Side-chain replacements in a minibinder against a Ranunculaceae S-protein homolog

A tryptophan on a β-strand was the landmark of the modelled site on this target, an S-protein homolog from the Ranunculaceae. A largely hydrophobic helix and a loop carrying an isoleucine and another tryptophan completed the surface, which was met by an 86-residue minibinder made of strands and two helices.

Target sequence: MGFGFSSNKIHGSKLTQLLLVAVMFLLWECSSVSGQRWISQIKTTVSVWNQLSENSTQHTGLYLHCKSADDDLGPHVLGVGQEFKWKFYVNIWETTLFWCYMAWIDTDGRQVQGSFDVYKAKRDYRKSGYHYCPRYVKRRGIYGNGPEPMFTWAPKE

Starting binder sequence: DDDPNEKRFIYIDKNGKEYPVILKLLPDGRIRMALQKDGDVYIFIIDPDKRTVSGTVNGKPLTQAEIASILQNLGITLRSIKELLQ

Backbone model:
Amino acid sequence: MGFGFSSNKIHGSKLTQLLLVAVMFLLWECSSVSGQRWISQIKTTVSVWNQLSENSTQHTGLYLHCKSADDDLGPHVLGVGQEFKWKFYVNIWETTLFWCYMAWIDTDGRQVQGSFDVYKAKRDYRKSGYHYCPRYVKRRGIYGNGPEPMFTWAPKE
Amino acid sequence: DDDPNEKRFIYIDKNGKEYPVILKLLPDGRIRMALQKDGDVYIFIIDPDKRTVSGTVNGKPLTQAEIASILQNLGITLRSIKELLQ
């Protein structure tokens, strides 16, 4: 085939397109490749910790129920200092989302509650430390790795 | 929780750019490659026996010229894909 084609544009000919694909396949099959690098993906871990121990003599149980579009992780009750964690791969669209309902009883007998997106790939994926996402449940709200809460509790219904 | 015929990788091109990839060997011997590039998801169906490739981007069909350009620019080879699926 001659060198120096004056145009790279594929005209509307189906035969021309088929020849380009066939040449691509031949080069693909015959290529000796250096420098390609493939690494396996690793799972993301989310961990929810009950840290409602701001009153050190009181053991406040945390009701926790987490779900995604595809999975229901079931209800759990965590004692102070306990964790619930799970592992998953973030989907290729980076739309992976886990939301959790949480509830506990304050010292005045009032139920404190909320529903939060504790993992959201569009927020959490590709951030520093993105393979481990701790969520610390405290009386003021739910904390990640920063000094400020990610979420605050909803008003009582 | 894992499909044994489905494997999950990060492809790293010669410039160090990373692309999430899921490879699946289909029962009929075709290869399904899902690749995320710049926020778009590409799905390629590769038939090594018939020497065909079809593909979509975010569900929309790609032309054969677009498929060839994308794969050539990424530097992904059929040989490397076959090796990963063995």

All structures and effects described here were predicted by computation, and none was checked in an experiment.

In the starting design, binder residues R8, I10 and I12 on the first strand formed backbone hydrogen bonds with target Q41, I39 and R37. The landmark tryptophan, target W38, lay among binder F9, Y11, V21, I76 and L84. Both binder helices leaned on the target helix around W28, while binder I22, Q36 and V41 met target I92. Each mutant was built from the current lead, the best design up to that point, and compared with it. Below, residues belong to the binder unless identified as the target's.

The first mutant combined F9→S, P20→H and Q36→D and was strongly disfavored by the calculation. F9 had rested against target W38 and I39, binder Q36 had touched target I92 and hydrogen-bonded to target E94, and P20 had only grazed the surface. The mutant could not be placed reliably on the target. Serine may have left the tryptophan poorly covered, and aspartate may have been repelled by target E94. The starting design remained the current lead.

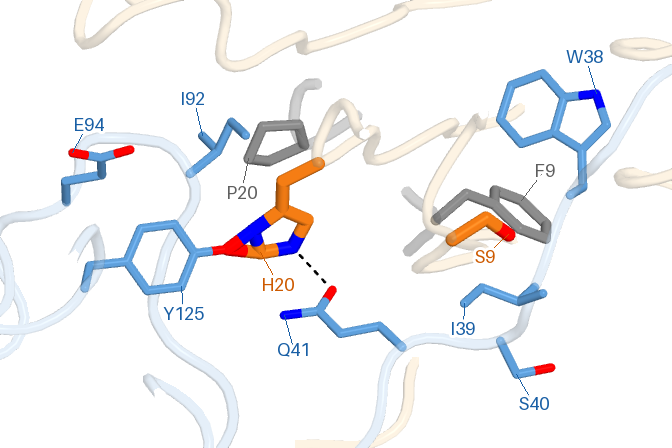
F9→S and P20→H near target W38, I39, Q41 and I92, with old side chains in gray, new ones in orange and target residues in blue. The close-ups each come from a single predicted structure, whose polar contacts are dashed; the text follows the consensus of the predictions, so the two can differ.

Y11→H together with L78→I was predicted to boost binding. On the first strand, histidine kept the tyrosine's contacts with target Q36 and W38. On the second helix, L78 had lain against target F25 and W28, whereas isoleucine met target L27 and W28 and made a backbone hydrogen bond to the former. L71 also reached target L27 and K14 reached target G35, while contacts with target V21 and F25 fell away. This suggested a better seating on the target helix, although neither replacement was tried alone. The mutant became the current lead.

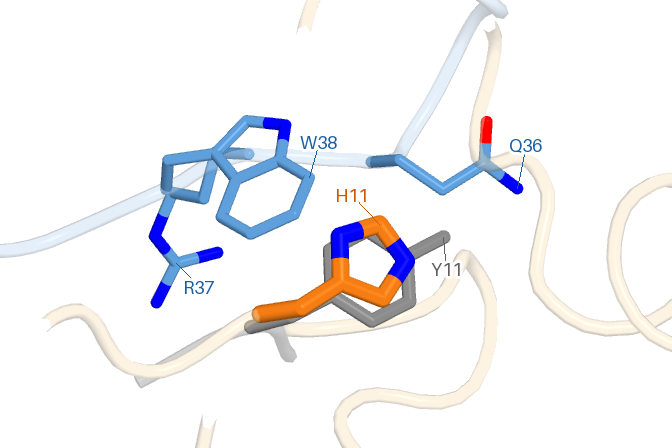
Y11→H beside target Q36, R37 and W38.

With L71→Q and L84→I, binding was predicted to diminish sharply, and no dependable complex emerged. L71 on the first helix had contacted target L27, and L84 on the second had contacted target W38. Glutamine would put a polar amide against a hydrocarbon partner, and isoleucine, which branches closer to the backbone than leucine, may have fitted the tryptophan less well.

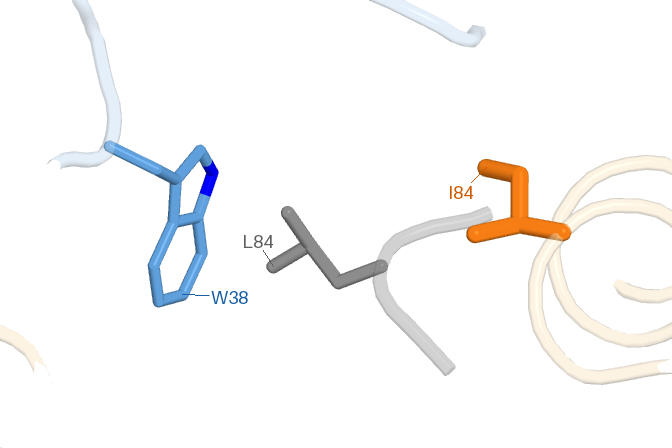
L84→I beside target W38, with the mutant overlaid on the earlier pose.

The calculation heavily disfavored the pairing of I22→M with I76→S. I22 on the second strand had touched target I92, and I76, in the loop between the helices, had helped to enclose target W38. The mutant's position on the target was uncertain. A small polar serine would plausibly uncover part of the ring, but the longer, more flexible methionine could also have contributed.

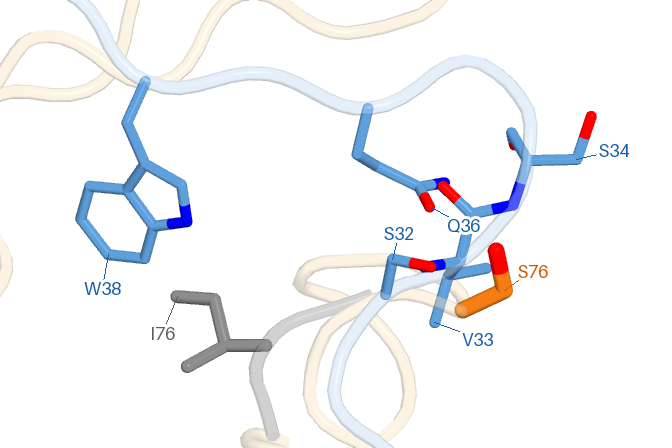
I76→S near target V33, Q36 and W38, superimposed on the earlier pose.

R8→W and H11→E, both on the first strand, were predicted to diminish binding greatly. R8 had lain along target Q41 and Y89, and H11 against target Q36 and W38. No trustworthy arrangement was found for the new side chains. A rigid indole may not have fitted where arginine did, and glutamate exchanged a ring next to the target tryptophan for a negative charge.

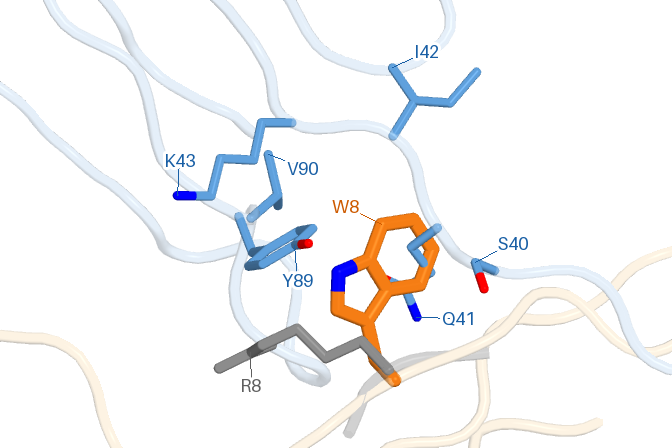
R8→W near target Q41, K43 and Y89, overlaid on the earlier pose.

A mutant carrying I12→V and K14→I left predicted binding essentially unchanged. Valine, which like isoleucine is β-branched and suits a strand, kept the backbone bond to target R37 and the contacts with target R37 and I39. In the following loop, I14 only brushed target G35, where lysine had made a steady contact, and I10 lost its packing against target I39. These differences appeared tolerable, but neither replacement was carried forward.

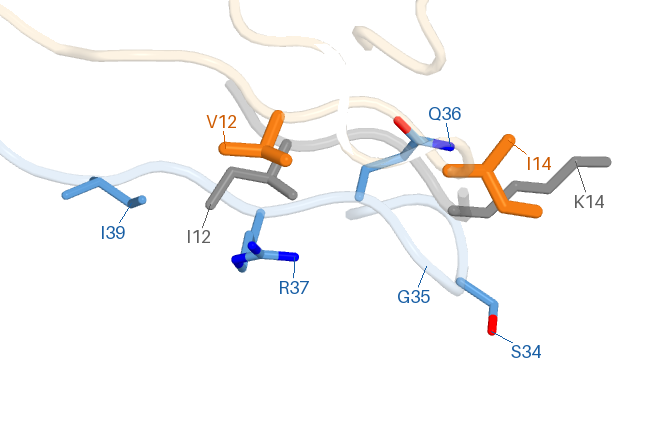
I12→V and K14→I along target G35, Q36, R37 and I39.

I12→T with R79→M was strongly disfavored by the calculation and gave no reliable model of the complex. R79 on the second helix had stretched across target E29, C30 and S31, hydrogen-bonding to the backbone of target E29. Methionine lacks arginine's charge and side-chain hydrogen-bond donors. Threonine resembles the tolerated valine in shape but would bring a hydroxyl close to target I39, so either change in polarity could have been responsible.

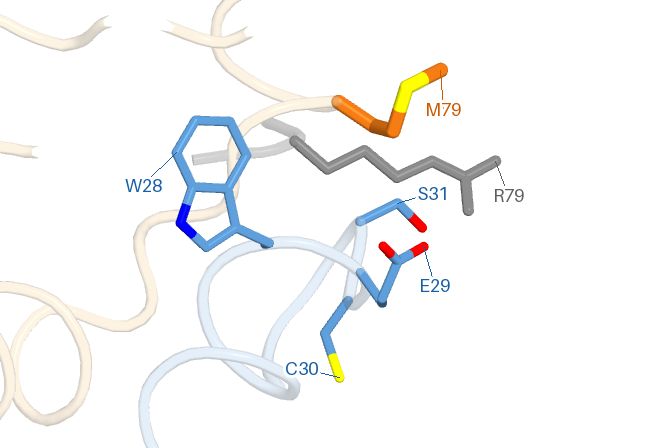
R79→M near target W28, E29, C30 and S31, placed on the earlier pose.

The calculation favored Q36→N combined with S80→K. On the binder's third strand, the shorter amide preserved both the contact with target I92 and the hydrogen bond to its backbone. S80 had scarcely reached the target, whereas lysine lay against target W38, and H11 gained a hydrogen bond to that same residue. Lysine's long, positively charged side chain suits an aromatic ring, which offered a plausible explanation, though its share was not isolated. Both replacements entered the current lead.

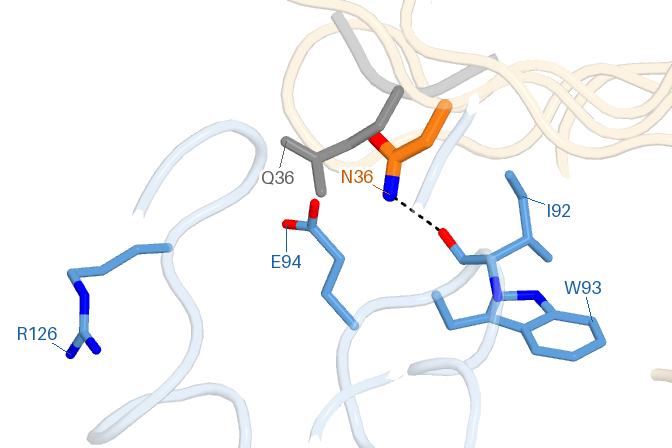
Binder Q36→N beside target I92, W93 and E94.

Y19→H, A65→E and K82→L were together predicted to boost binding. Position 19 had no consistent target contact before or after, and L82 only skimmed target W28. On the first helix, E65 rested on target L20, which alanine had hardly reached, presumably using the hydrocarbon part of its side chain. Elsewhere, backbone bonds formed from K14 to target G35 and from R79 to target L27, and T77 met target L27, while the hydrogen bonds from H11 to target W38 and from R79 to target E29 disappeared. The benefit may therefore have been partly indirect. This mutant took over as the current lead.

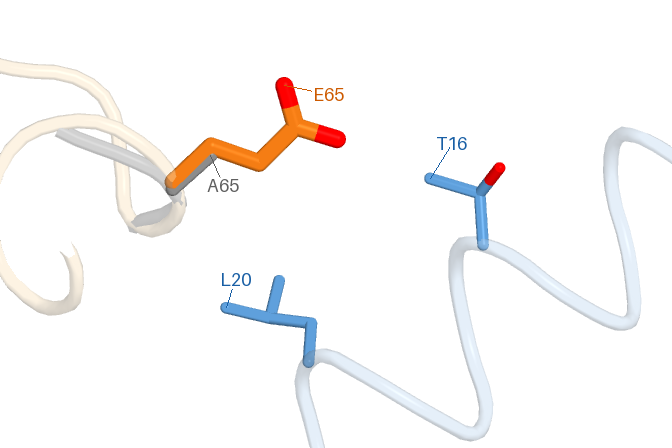
A65→E near target T16 and L20.

Introducing P48→M, I78→V and R79→F was predicted to diminish binding severely. The binder shifted on the target. V78 touched target F25 in place of target L27 and W28, F79 kept only a glancing contact with target E29, and both positions lost their backbone bonds to target L27. K14 also let go of target G35. Loop position 48 was marginal to the interface in either form, so the helix replacements seemed the likelier cause.

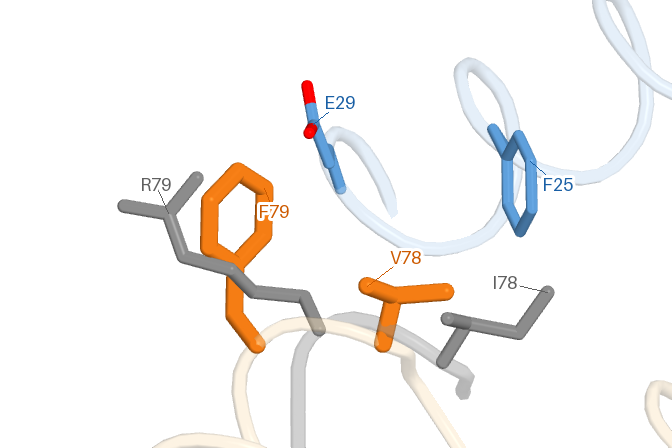
R79→F and I78→V near target F25 and E29, with the old binder overlaid on the new pose.

The combination of R8→K and I12→V was disfavored by the calculation. Lysine reproduced the arginine's contacts with target Q41 and Y89, while valine stayed paired with target R37 but no longer touched target I39. On the second strand, E18 gave up its contact with target K127 and its hydrogen bonds to target S128 for a salt bridge with target R126. Valine had been tolerated in an earlier mutant, which cast some suspicion on lysine, but the background had changed since then.

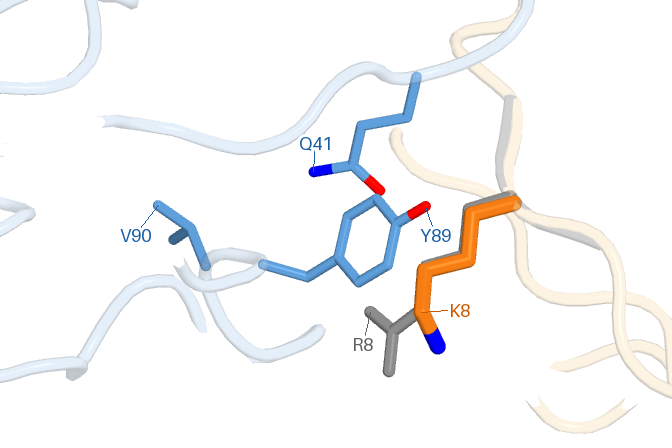
R8→K beside target Q41, Y89 and V90.

I10→A, I22→V and L84→M made a mutant that the calculation strongly disfavored. Alanine kept the backbone bond and contact with target I39 but fell short of target K127, and V22 hardly reached target I92. M84 still met target W38. The binder moved, separating F9 from target I39 and K14 from target G35. Trimming two hydrophobic side chains at once probably loosened the fit of the sheet.

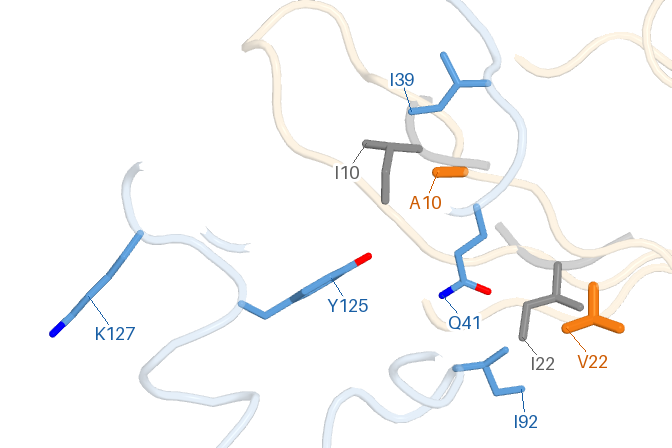
I10→A and I22→V near target I39, Q41, I92 and K127.

For I76→M with L84→Q, the prediction was greatly diminished binding, with no well-defined placement on the target. Both original side chains had bordered target W38. Every mutant altering either position had fared badly, even with hydrophobic substitutes, hinting that shape mattered here as well as hydrophobicity, although each had carried more than one replacement.

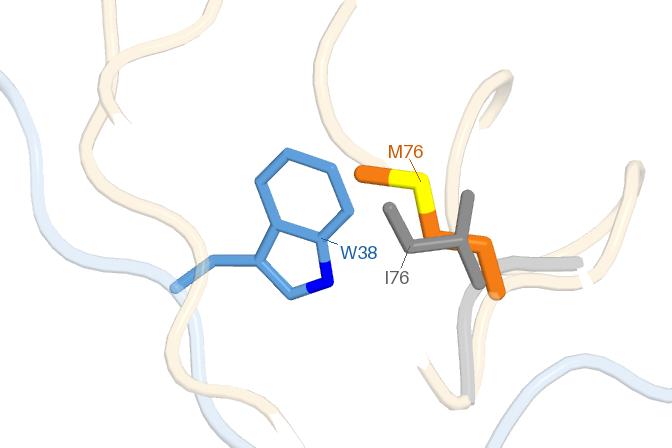
I76→M beside target W38, superimposed on the earlier pose.

H11→Y and I78→L, which restored two starting residues, were predicted to diminish binding. Tyrosine still touched target Q36 and W38 but lacked the hydrogen bond that histidine now made to target Q36. Leucine found no lasting contact where isoleucine had held target L27 and W28, and K14 lost target G35. The H11 and I78 pair was thus preferred in two backgrounds, and it stayed in the current lead.

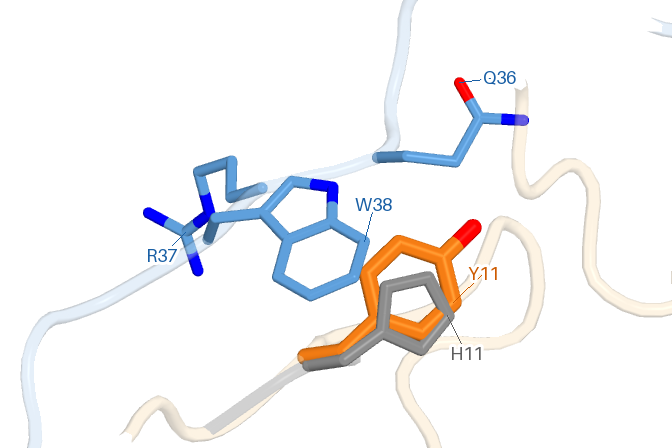
H11→Y next to target Q36, R37 and W38.

The calculation disfavored R8→A, I10→M and D13→S by a wide margin. Backbone pairing survived at positions 8 and 10, and even alanine touched target Q41 and Y89. Methionine, however, lost the isoleucine's packing against target I39 and K127, and E18 slipped from target K127 and the backbone of target S128. Position 13 remained peripheral. Strand pairing apparently needed the support of well-fitted side chains.

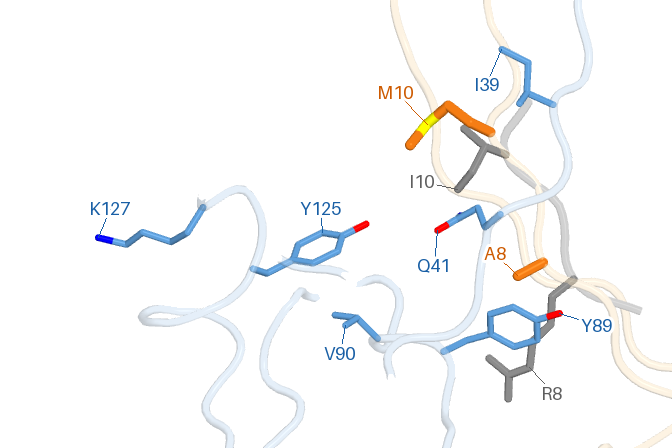
R8→A and I10→M near target I39, Q41, Y89 and K127.

R8→M paired with Q72→R was predicted to diminish binding substantially. Methionine retained the contacts with target Q41 and Y89, and R72 on the first helix settled against target V23, which glutamine had only grazed. These local contacts did not explain the result. As in the mutants with lysine or alanine at position 8, E18 lost contacts with target K127 and S128, so an indirect effect was possible.

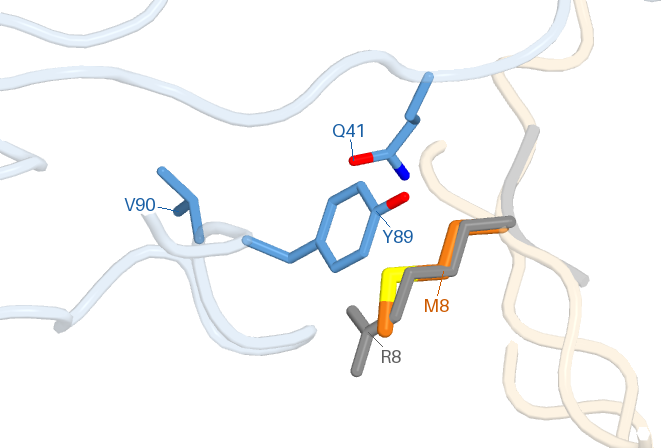
R8→M beside target Q41, Y89 and V90.

The best design overall carried Y11→H, Y19→H, Q36→N, A65→E, L78→I, S80→K and K82→L. The calculation strongly favored it over the starting design, and its interface was modelled with confidence.

Final binder sequence: DDDPNEKRFIHIDKNGKEHPVILKLLPDGRIRMALNKDGDVYIFIIDPDKRTVSGTVNGKPLTQEEIASILQNLGITIRKILELLQ

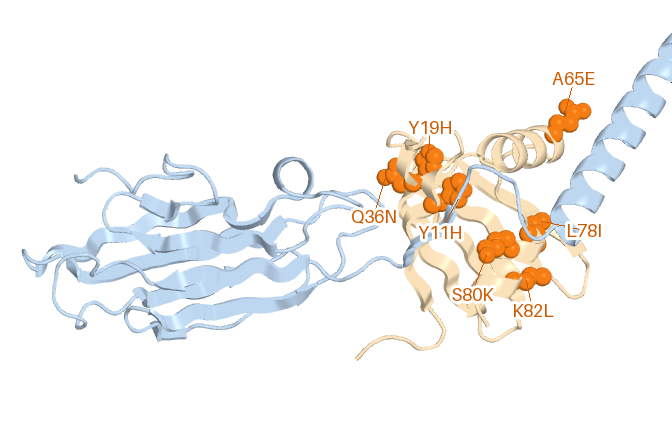
The whole final complex, with the target in pale blue, the binder in pale orange and side chains that differ from the start as orange spheres.

The predictions favored a binder that paired its first strand and the following loop with the target backbone from G35 to Q41. The preferred side chains there were arginine at position 8, aromatic rings at 9 and 11, isoleucine at 10 and a β-branched hydrophobic residue at 12. Target W38 was best surrounded by F9, H11, V21, I76, L84 and the long chain of K80. At the target helix, the favored designs used L71 and I78 for hydrophobic contact with target L27, with I78 also meeting target W28 and R79 extending over target E29 to S31. I22, V41 and an amide at position 36 covered target I92, while E18 held target K127 and S128.

Because replacements always came in groups, these preferences for single positions remained inferences. The calculations argued against polar residues at the hydrophobic positions 9, 12, 71, 76 and 84, smaller side chains at 10, 22 and 78, acids at 11 and 36, and the loss of either R8 or R79. The favored mutants kept the hydrophobic character of the interface, making modest changes within it or lengthening side chains at its rim, as at positions 65 and 80.